# Antibody substitutions at a helical site on ribosomal protein L29

The target is ribosomal protein L29 from Bacillaceae, a component of the large ribosomal subunit. The site is mostly helical and rich in charged side chains, and the binder is an antibody Fv. All structures and binding changes are computed, not measured.

Target sequence: MNKSLILLDIQTLNNELSNNRKRSIKIIKRLQQEPTNLMLKRRLKKIKLDNENISKKQHELWKLYKEK

Starting Fv: VH: EVQLEQSGAELMKPGASVKISCKATGYTFTNDWMEWIKQRPGHSLEWIGEINLKSGKTYYNEKVKGKVTFTADASSNTAYMQLSSLTSEDSAVYYCARFTSDGAYWGQGTTLTVSS VL: DIELTQSPATLSVTPGDSVSLSCRASQSIGFSLHWYQQKSHESPRLLIKYADKLESGIPSRFSGSGSGTDFTLSINSVETEDFGVYFCQQFFGGVYTFGGGTKLDIK

Predicted structure:
């Protein structure tokens, strides 16, 4: 995989993080009105886990970029 | 379990050169990069650069250009950092580290004292 | 280069207090930030990964939040073993930068 393809993959992951941020904002606003809603808390936790996994992939892609 | 074992403390005179070693053992094979970090007394951590233990490829922080040279012995999983033309500003604790997607693993540090 | 600015430089507290430490990046780094604790004469200890993931073995009174440029490390009910220096580290782009640190002292 060449450097240009690695950068494109990183950009795709940035877009996924941006979408997750938008979803998190909506959930947080609803939690202000429903502070004990366990379903919303679980959804937010799943998004945080997804953000962690995306960030791990980005870190690995940057290391691969440096090897090329 | 990743372990990083560094060489012992060094007392050096200005103008000399020194070589610090870092041996990696344990499970680490998702990347082969070894990082080097400087910490002067009472100061923050400063990333010096990195070396790939397999290929020998290096990246240096621009602030240390000409001061530091990295080498590696792939057969022993050992990285080396050489500091040249030592001054009192080189007195610090030097760490090797591995920054992986799963965590961060640090050596115990090597204290370098440059004193006339 | 991405700069990390930590504040405050020193924070004096009584055990039992809750505190927040700030780390600000000079440009967006997403979630590419770790928090460390360092005690005198010791290597840094990883506390928080990827801005908000607690490292295994770290007490739950520690938590992290933020993304992009503004990050916070929170300690709920500080204990005596928590005194030391706290650093943030960015790893965006495969380049590493550390903040200047926040010293947490007993009052």
């Amino acid at each position: 995989m060449n450097k240009s393809l690695i950068l494109l993959d990183i950009q795709t992951l940035n877009n996924e993080l941006s979408n997750n941020r938008k979803r998190s904002i909506k959930i947080i606003k609803r939690l202000q009105q429903e502070p004990t809603n366990l379903m919303l808390k679980r959804r937010l936790k799943k998004i945080k886990l997804d953000n962690e996994n995306i960030s791990k992939k980005q870190h690995e892609l940057w290391k691969l970029y440096k090897e090329k | 379990e990743v372990q990083l074992e560094q060489s012992g403390a060094e007392l050096m005179k200005p103008g000399a050169s020194v070589k610090i070693s870092c041996k990696a053992t344990g499970y680490t094979f998702t990347n082969d990069w070894m990082e080097w970090i400087k910490q002067r007394p009472g100061h923050s951590l400063e990333w010096i650069g990195e070396i790939n233990l397999k290929s020998g490829k290096t990246y240096y922080n621009e602030k240390v250009k000409g001061k530091v040279t990295f080498t590696a012995d792939a057969s022993s999983n050992t990285a080396y950092m050489q500091l040249s033309s030592l001054t009192s500003e080189d007195s610090a604790v030097y760490y090797c580290a591995r920054f992986t997607s799963d965590g961060a693993y640090w050596g115990q540090g090597t204290t370098l004292t440059v004193s006339s | 280069d991405i700069e990390l600015t930590q504040s405050p430089a020193t924070l004096s507290v009584t055990p039992g207090d809750s505190v927040s430490l700030s780390c600000r990046a000079s440009q967006s780094i997403g979630f590419s930030l770790h928090w460390y604790q360092q005690k005198s004469h010791e290597s840094p200890r990883l506390l928080i990964k990827y801005a908000d993931k607690l490292e295994s073995g770290i007490p739950s009174r520690f938590s992290g939040s933020g993304s992009g440029t503004d990050f916070t490390l929170s300690i709920n009910s500080v204990e005596t073993e928590d005194f030391g220096v706290y650093f943030c580290q960015q790893f965006f782009g495969g380049v590493y930068t550390f903040g200047g640190g926040t010293k947490l002292d007993i009052k």

Numbering is sequential along each chain. H: and L: mark the antibody's heavy and light chains, and unprefixed residues belong to the target. Each design is compared with the parent sequence, the best so far.

## 1. H:G56R + L:F92Y

This pair improves predicted binding and becomes the parent sequence. In CDR-L3, L:Phe92 has no stable contact, whereas tyrosine hydrogen-bonds to Asn14 and packs against Trp62. Neither residue at H:56, in CDR-H2, engages the target, though H:Asp32 gains a salt bridge to Lys63. The added hydroxyl plausibly helps, but neither substitution is tested alone.

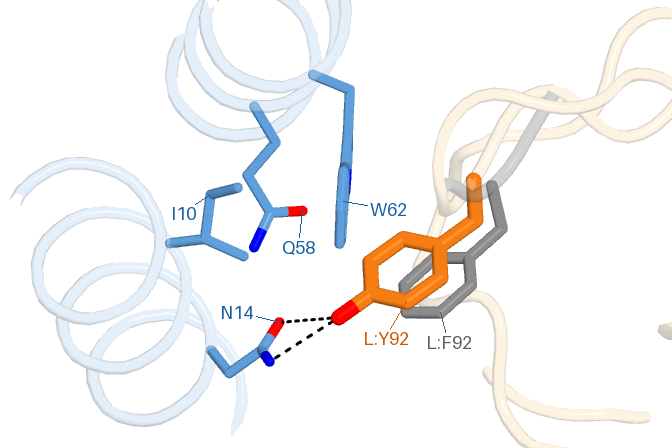
L:F92Y near Asn14 and Trp62, with the old side chain gray, the new one orange and target residues blue. Only one of the repeated predictions is pictured each time, with dashes for its possible hydrogen bonds; only those that persist from model to model count as bonds in the text.

## 2. L:K53Q + L:Y92N

Predicted binding is unchanged, and the parent sequence stays. Glutamine at L:53 in CDR-L2 still rests against Glu52 but lacks lysine's salt bridge. L:Asn92 loses the Asn14 hydrogen bond and only grazes Trp62. The contacts do not explain why these losses are tolerated.

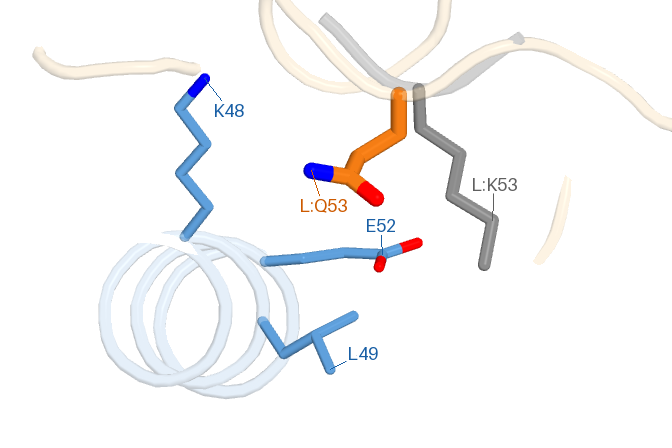
L:K53Q beside Lys48, Leu49 and Glu52.

## 3. H:T100E + L:F31Q

Predicted binding is reduced, so both substitutions are dropped. In CDR-L1, L:Phe31 packs against Leu17 and Asn51; glutamine hydrogen-bonds to Asn51 but gives up Leu17. Threonine and glutamate at H:100 in CDR-H3 both make only marginal contact. However, neighboring H:Ser101 and H:Asp102 lose Lys56, and the H:Asp32 salt bridge disappears. Either lost nonpolar packing or a disturbed CDR-H3 could be responsible.

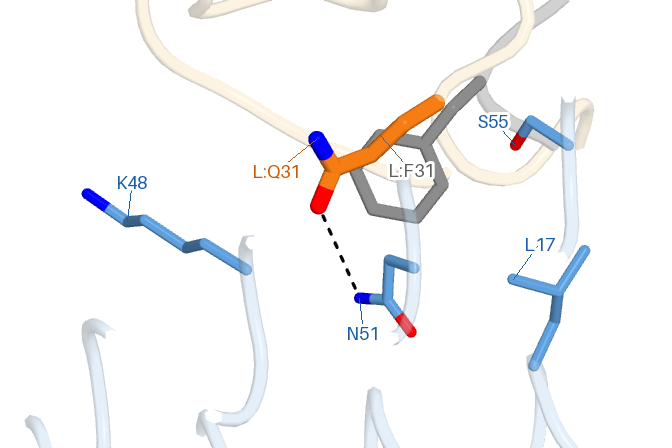
L:F31Q among Leu17, Lys48, Asn51 and Ser55.

## 4. L:G30F

This substitution improves predicted binding and is carried forward. L:Gly30 in CDR-L1 has no persistent contact, while phenylalanine lies against Asn14 and Leu17. The ring probably helps by covering nonpolar helix surface alongside L:Phe31.

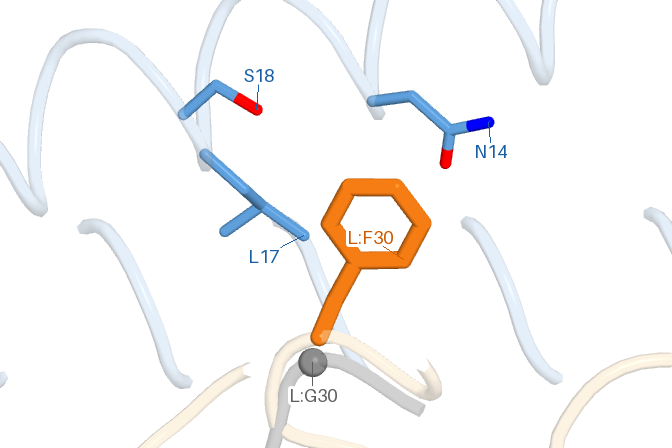
L:G30F facing Asn14, Leu17 and Ser18.

## 5. H:E50F

The result is reduced predicted binding, and H:Glu50 is retained. This CDR-H2 glutamate forms a salt bridge with Lys66, whereas phenylalanine only packs against Lys63, Lys66 and Glu67. Nearby contacts rearrange: H:Trp33 leaves Lys66 for Leu64, H:Glu35 replaces H:Asp32 at Lys63, and H:Trp33 replaces H:Asn31 in hydrogen-bonding to Glu67. Broader packing apparently cannot make up for the lost charge pair.

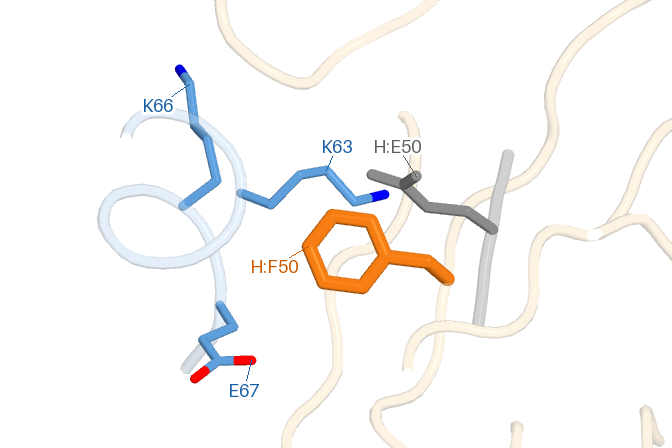
H:E50F beside Lys63, Lys66 and Glu67.

## 6. L:K53T

Threonine leaves predicted binding unchanged and is not adopted. It stays against Glu52, with a hydrogen bond replacing the salt bridge. As design 2 also suggests, this position does not seem to need a positive charge.

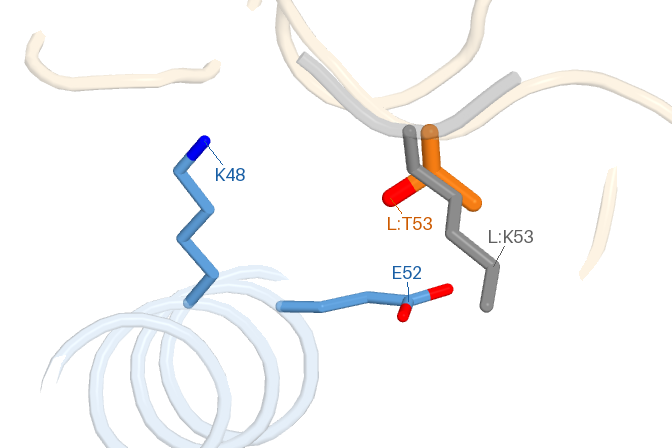
L:K53T near Lys48 and Glu52.

## 7. H:T30S

Predicted binding holds steady, and the parent sequence stands. Neither threonine nor serine at this CDR-H1 position makes a lasting contact. The H:Asn31 hydrogen bond to Glu67 and the H:Asp32 salt bridge to Lys63 both vanish, suggesting that they contribute little.

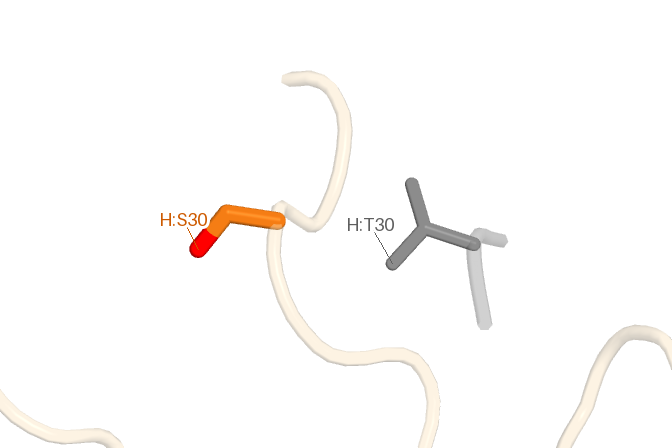
H:T30S with the old binder superimposed on the new pose and no target residue close enough to draw.

## 8. H:S55T + L:F30S

Together these reduce predicted binding and are discarded. H:55 in CDR-H2 has no stable contact as serine or threonine. L:Ser30 only brushes Leu17, where phenylalanine covers both it and Asn14, and H:Asn31 again loses Glu67. Given design 4, the missing ring is the likelier cause.

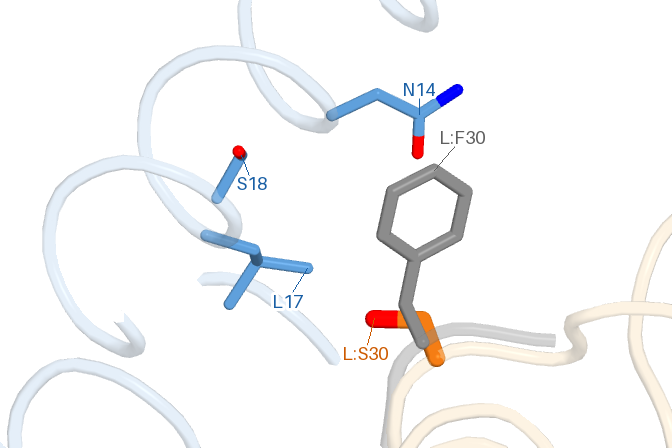
L:F30S opposite Asn14, Leu17 and Ser18.

## 9. L:Y96G

Predicted binding is sharply reduced, so tyrosine stays. L:Tyr96 in CDR-L3 hydrogen-bonds to His59. The glycine variant cannot be placed confidently on the target, so its contacts are unknown. Removing the ring may cost both that bond and support for the surrounding loops.

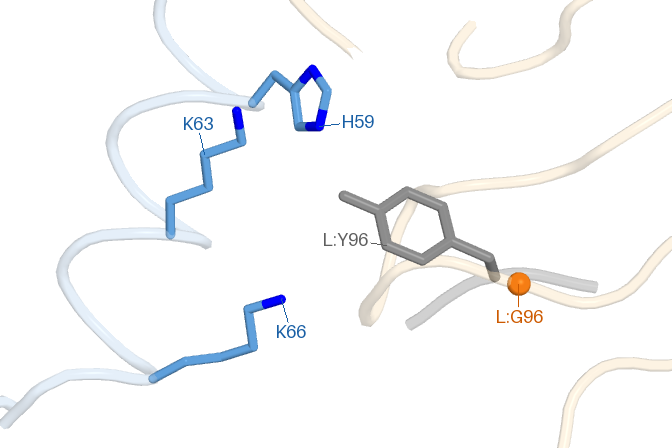
L:Y96G superimposed on the earlier design's pose, near His59, Lys63 and Lys66.

## 10. H:T30S + L:K53T

Combining these leaves predicted binding unchanged, and the parent sequence is kept. H:30 remains out of contact, and H:Asn31 loses its bond to Glu67. L:Thr53 packs against Glu52 with neither a salt bridge nor a hydrogen bond, further suggesting that polar pairing there is dispensable.

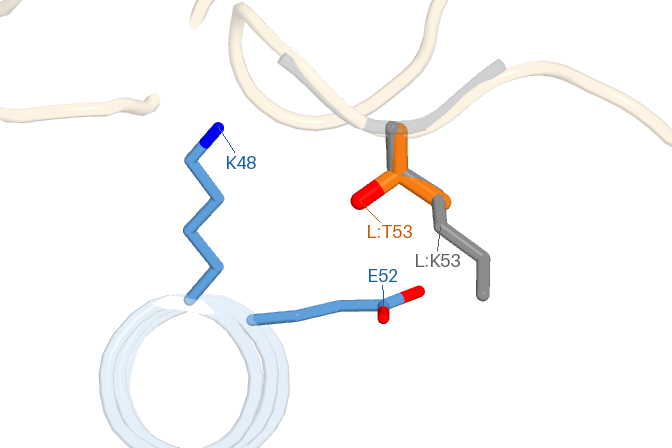
L:K53T alongside Lys48 and Glu52.

## 11. L:F91L + L:Y92W

Predicted binding is essentially the same, and neither CDR-L3 substitution is kept. Leucine at L:91 loses most of phenylalanine's contact with His59. L:Trp92 lacks tyrosine's hydrogen bond but spreads across Ile10, Asn14, Gln58 and Trp62. Meanwhile, H:Phe99 moves its backbone hydrogen bond from Lys63 to His59, and H:Ser101 gains packing against His59. Gains and losses may cancel.

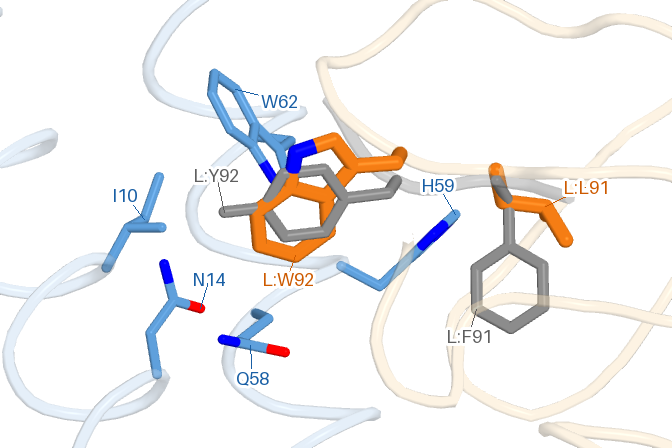
L:F91L + L:Y92W with Ile10, Asn14, Gln58, His59 and Trp62.

## 12. L:F30G + L:F31K

This pair greatly reduces predicted binding and is dropped. L:Gly30 loses Asn14 and scarcely reaches Leu17, while L:Lys31 keeps only Asn51. L:Tyr92 also loses Trp62, and H:Lys57 its bond to the Lys66 backbone. Removing both rings leaves Leu17 largely uncovered, which probably accounts for much of the decline.

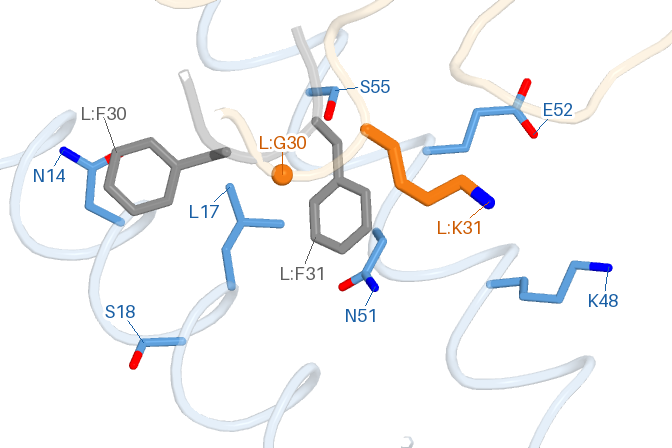
L:F30G + L:F31K near Asn14, Leu17, Lys48 and Asn51.

## 13. H:S101V

Valine leaves predicted binding unchanged and is not retained. H:Ser101 in CDR-H3 packs against Lys56 and Glu60 and hydrogen-bonds to the latter. Valine, lacking a hydroxyl, simply packs against His59 and Glu60. The new packing may offset the lost bond.

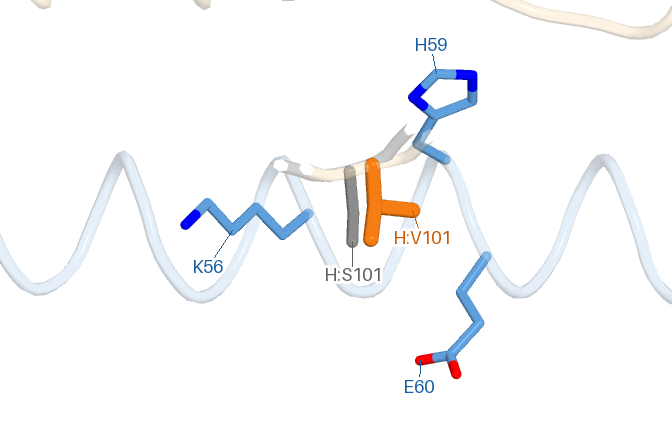
H:S101V among Lys56, His59 and Glu60.

## 14. H:S101T

Again predicted binding is unchanged, and serine stays. Threonine touches Lys56, His59 and Glu60 but, despite its hydroxyl, forms no hydrogen bond. The position appears to accept small side chains, polar or not.

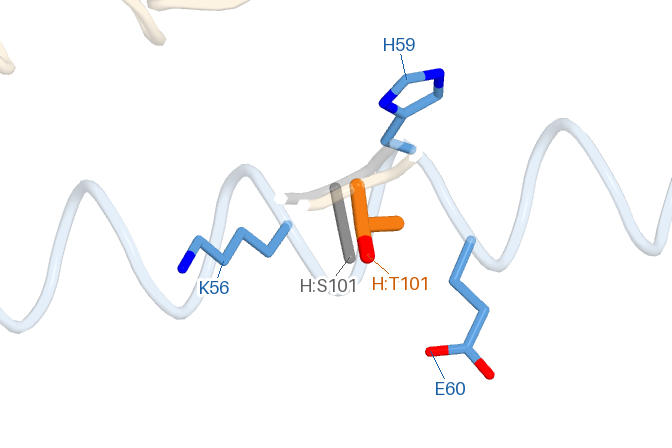
H:S101T against Lys56, His59 and Glu60.

## 15. H:W33E + L:G93I

A large reduction in predicted binding rules this pair out. H:Trp33 in CDR-H1 packs against Lys63, Lys66 and Glu67. Glutamate forms a salt bridge with Lys63 but sits near the like-charged Glu67. H:Asn31 loses Glu67, and H:Lys57 trades backbone bonds at Lys66 and Lys68 for one at Glu67.

In CDR-L3, L:Ile93 packs against Trp62, which glycine only skims, and L:Tyr96 gains packing against His59. Lost tryptophan packing and charge repulsion are plausible causes, although replacing glycine could also strain its loop.

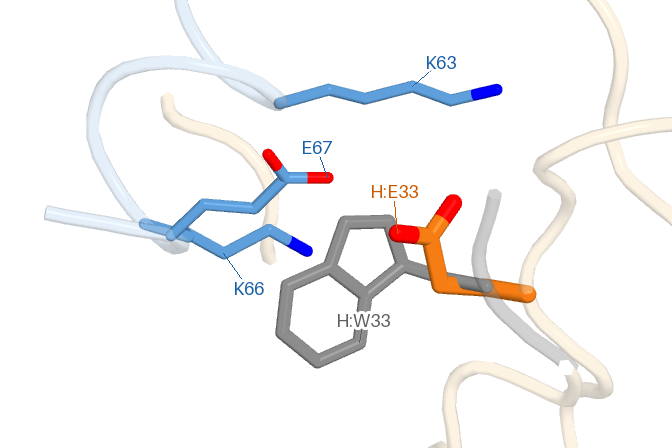
H:W33E beside Lys63, Lys66 and Glu67.

## 16. H:M34I + L:F31Y

No clear change in predicted binding follows, and the parent sequence remains. H:34 in CDR-H1 has no steady contact as methionine or isoleucine. L:Tyr31 preserves the packing against Leu17 and Asn51 and adds a hydrogen bond to Asn51. Alongside designs 3 and 12, this suggests that the ring matters more than the bond.

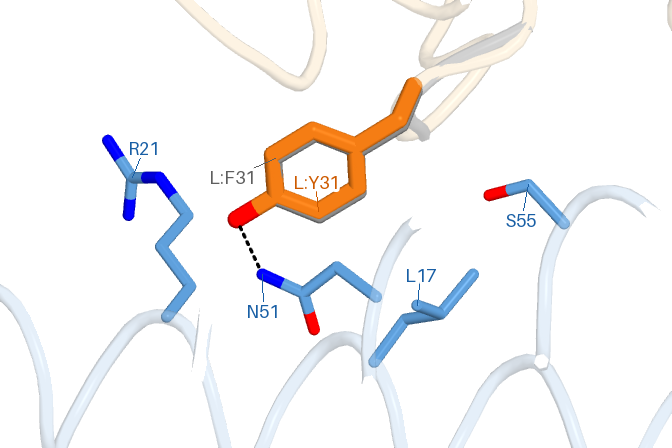
L:F31Y with Leu17, Arg21, Asn51 and Ser55.

## 17. L:F30G + L:Y92F

Restoring these starting residues reduces predicted binding, so the parent sequence is kept. L:Gly30 loses Asn14 and Leu17. L:Phe92 loses the hydrogen bond and the Trp62 packing, only grazing Asn14 and Gln58. H:Lys57 also shifts a backbone bond from Lys66 to Glu67. The result fits design 4 but does not isolate the role of L:Tyr92.

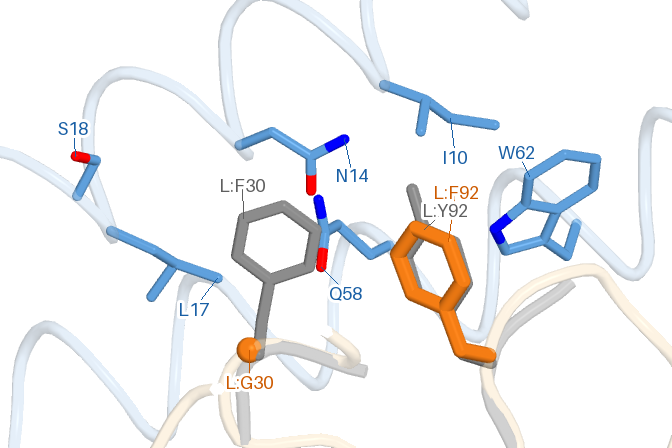
L:F30G + L:Y92F near Asn14, Leu17, Gln58 and Trp62.

## What the target wants from a binder

The best sequence is design 4, carrying H:G56R + L:G30F + L:F92Y. Its predicted binding is improved over the start, and its modelled interface is moderately confident.

Final Fv: VH: EVQLEQSGAELMKPGASVKISCKATGYTFTNDWMEWIKQRPGHSLEWIGEINLKSRKTYYNEKVKGKVTFTADASSNTAYMQLSSLTSEDSAVYYCARFTSDGAYWGQGTTLTVSS VL: DIELTQSPATLSVTPGDSVSLSCRASQSIFFSLHWYQQKSHESPRLLIKYADKLESGIPSRFSGSGSGTDFTLSINSVETEDFGVYFCQQFYGGVYTFGGGTKLDIK

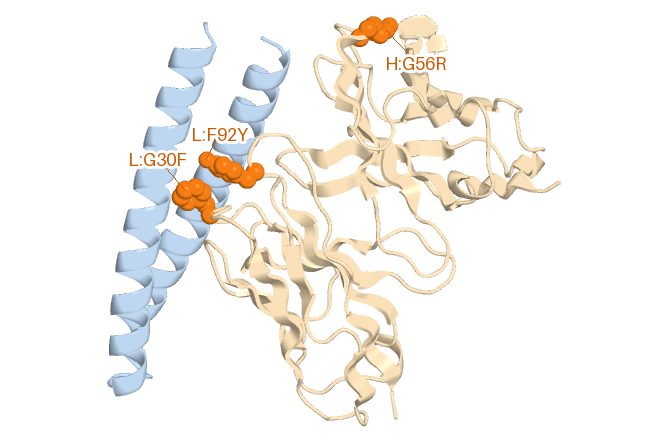
The final complex, with the target pale blue, the binder pale orange and side chains that differ from the start as orange spheres.

The predictions favor aromatic cover over Leu17: phenylalanine at L:30, the only gain traced to a single substitution, and phenylalanine or tyrosine at L:31. Further along the target, they favor L:Tyr96 at His59, acidic H:Glu50 at Lys66 and probably H:Trp33 across Lys63, Lys66 and Glu67.

L:Tyr92 fits against Asn14 and Trp62, although tryptophan and asparagine are tolerated there in paired substitutions. L:53 accepts neutral polar residues, and H:101 accepts serine, threonine or valine.

The predictions argue against stripping the CDR-L1 rings, reducing L:96 to glycine or trading the Lys66 salt bridge for bulk. Placing an acid beside Glu67 also looks unfavorable, though it is tested only in combination.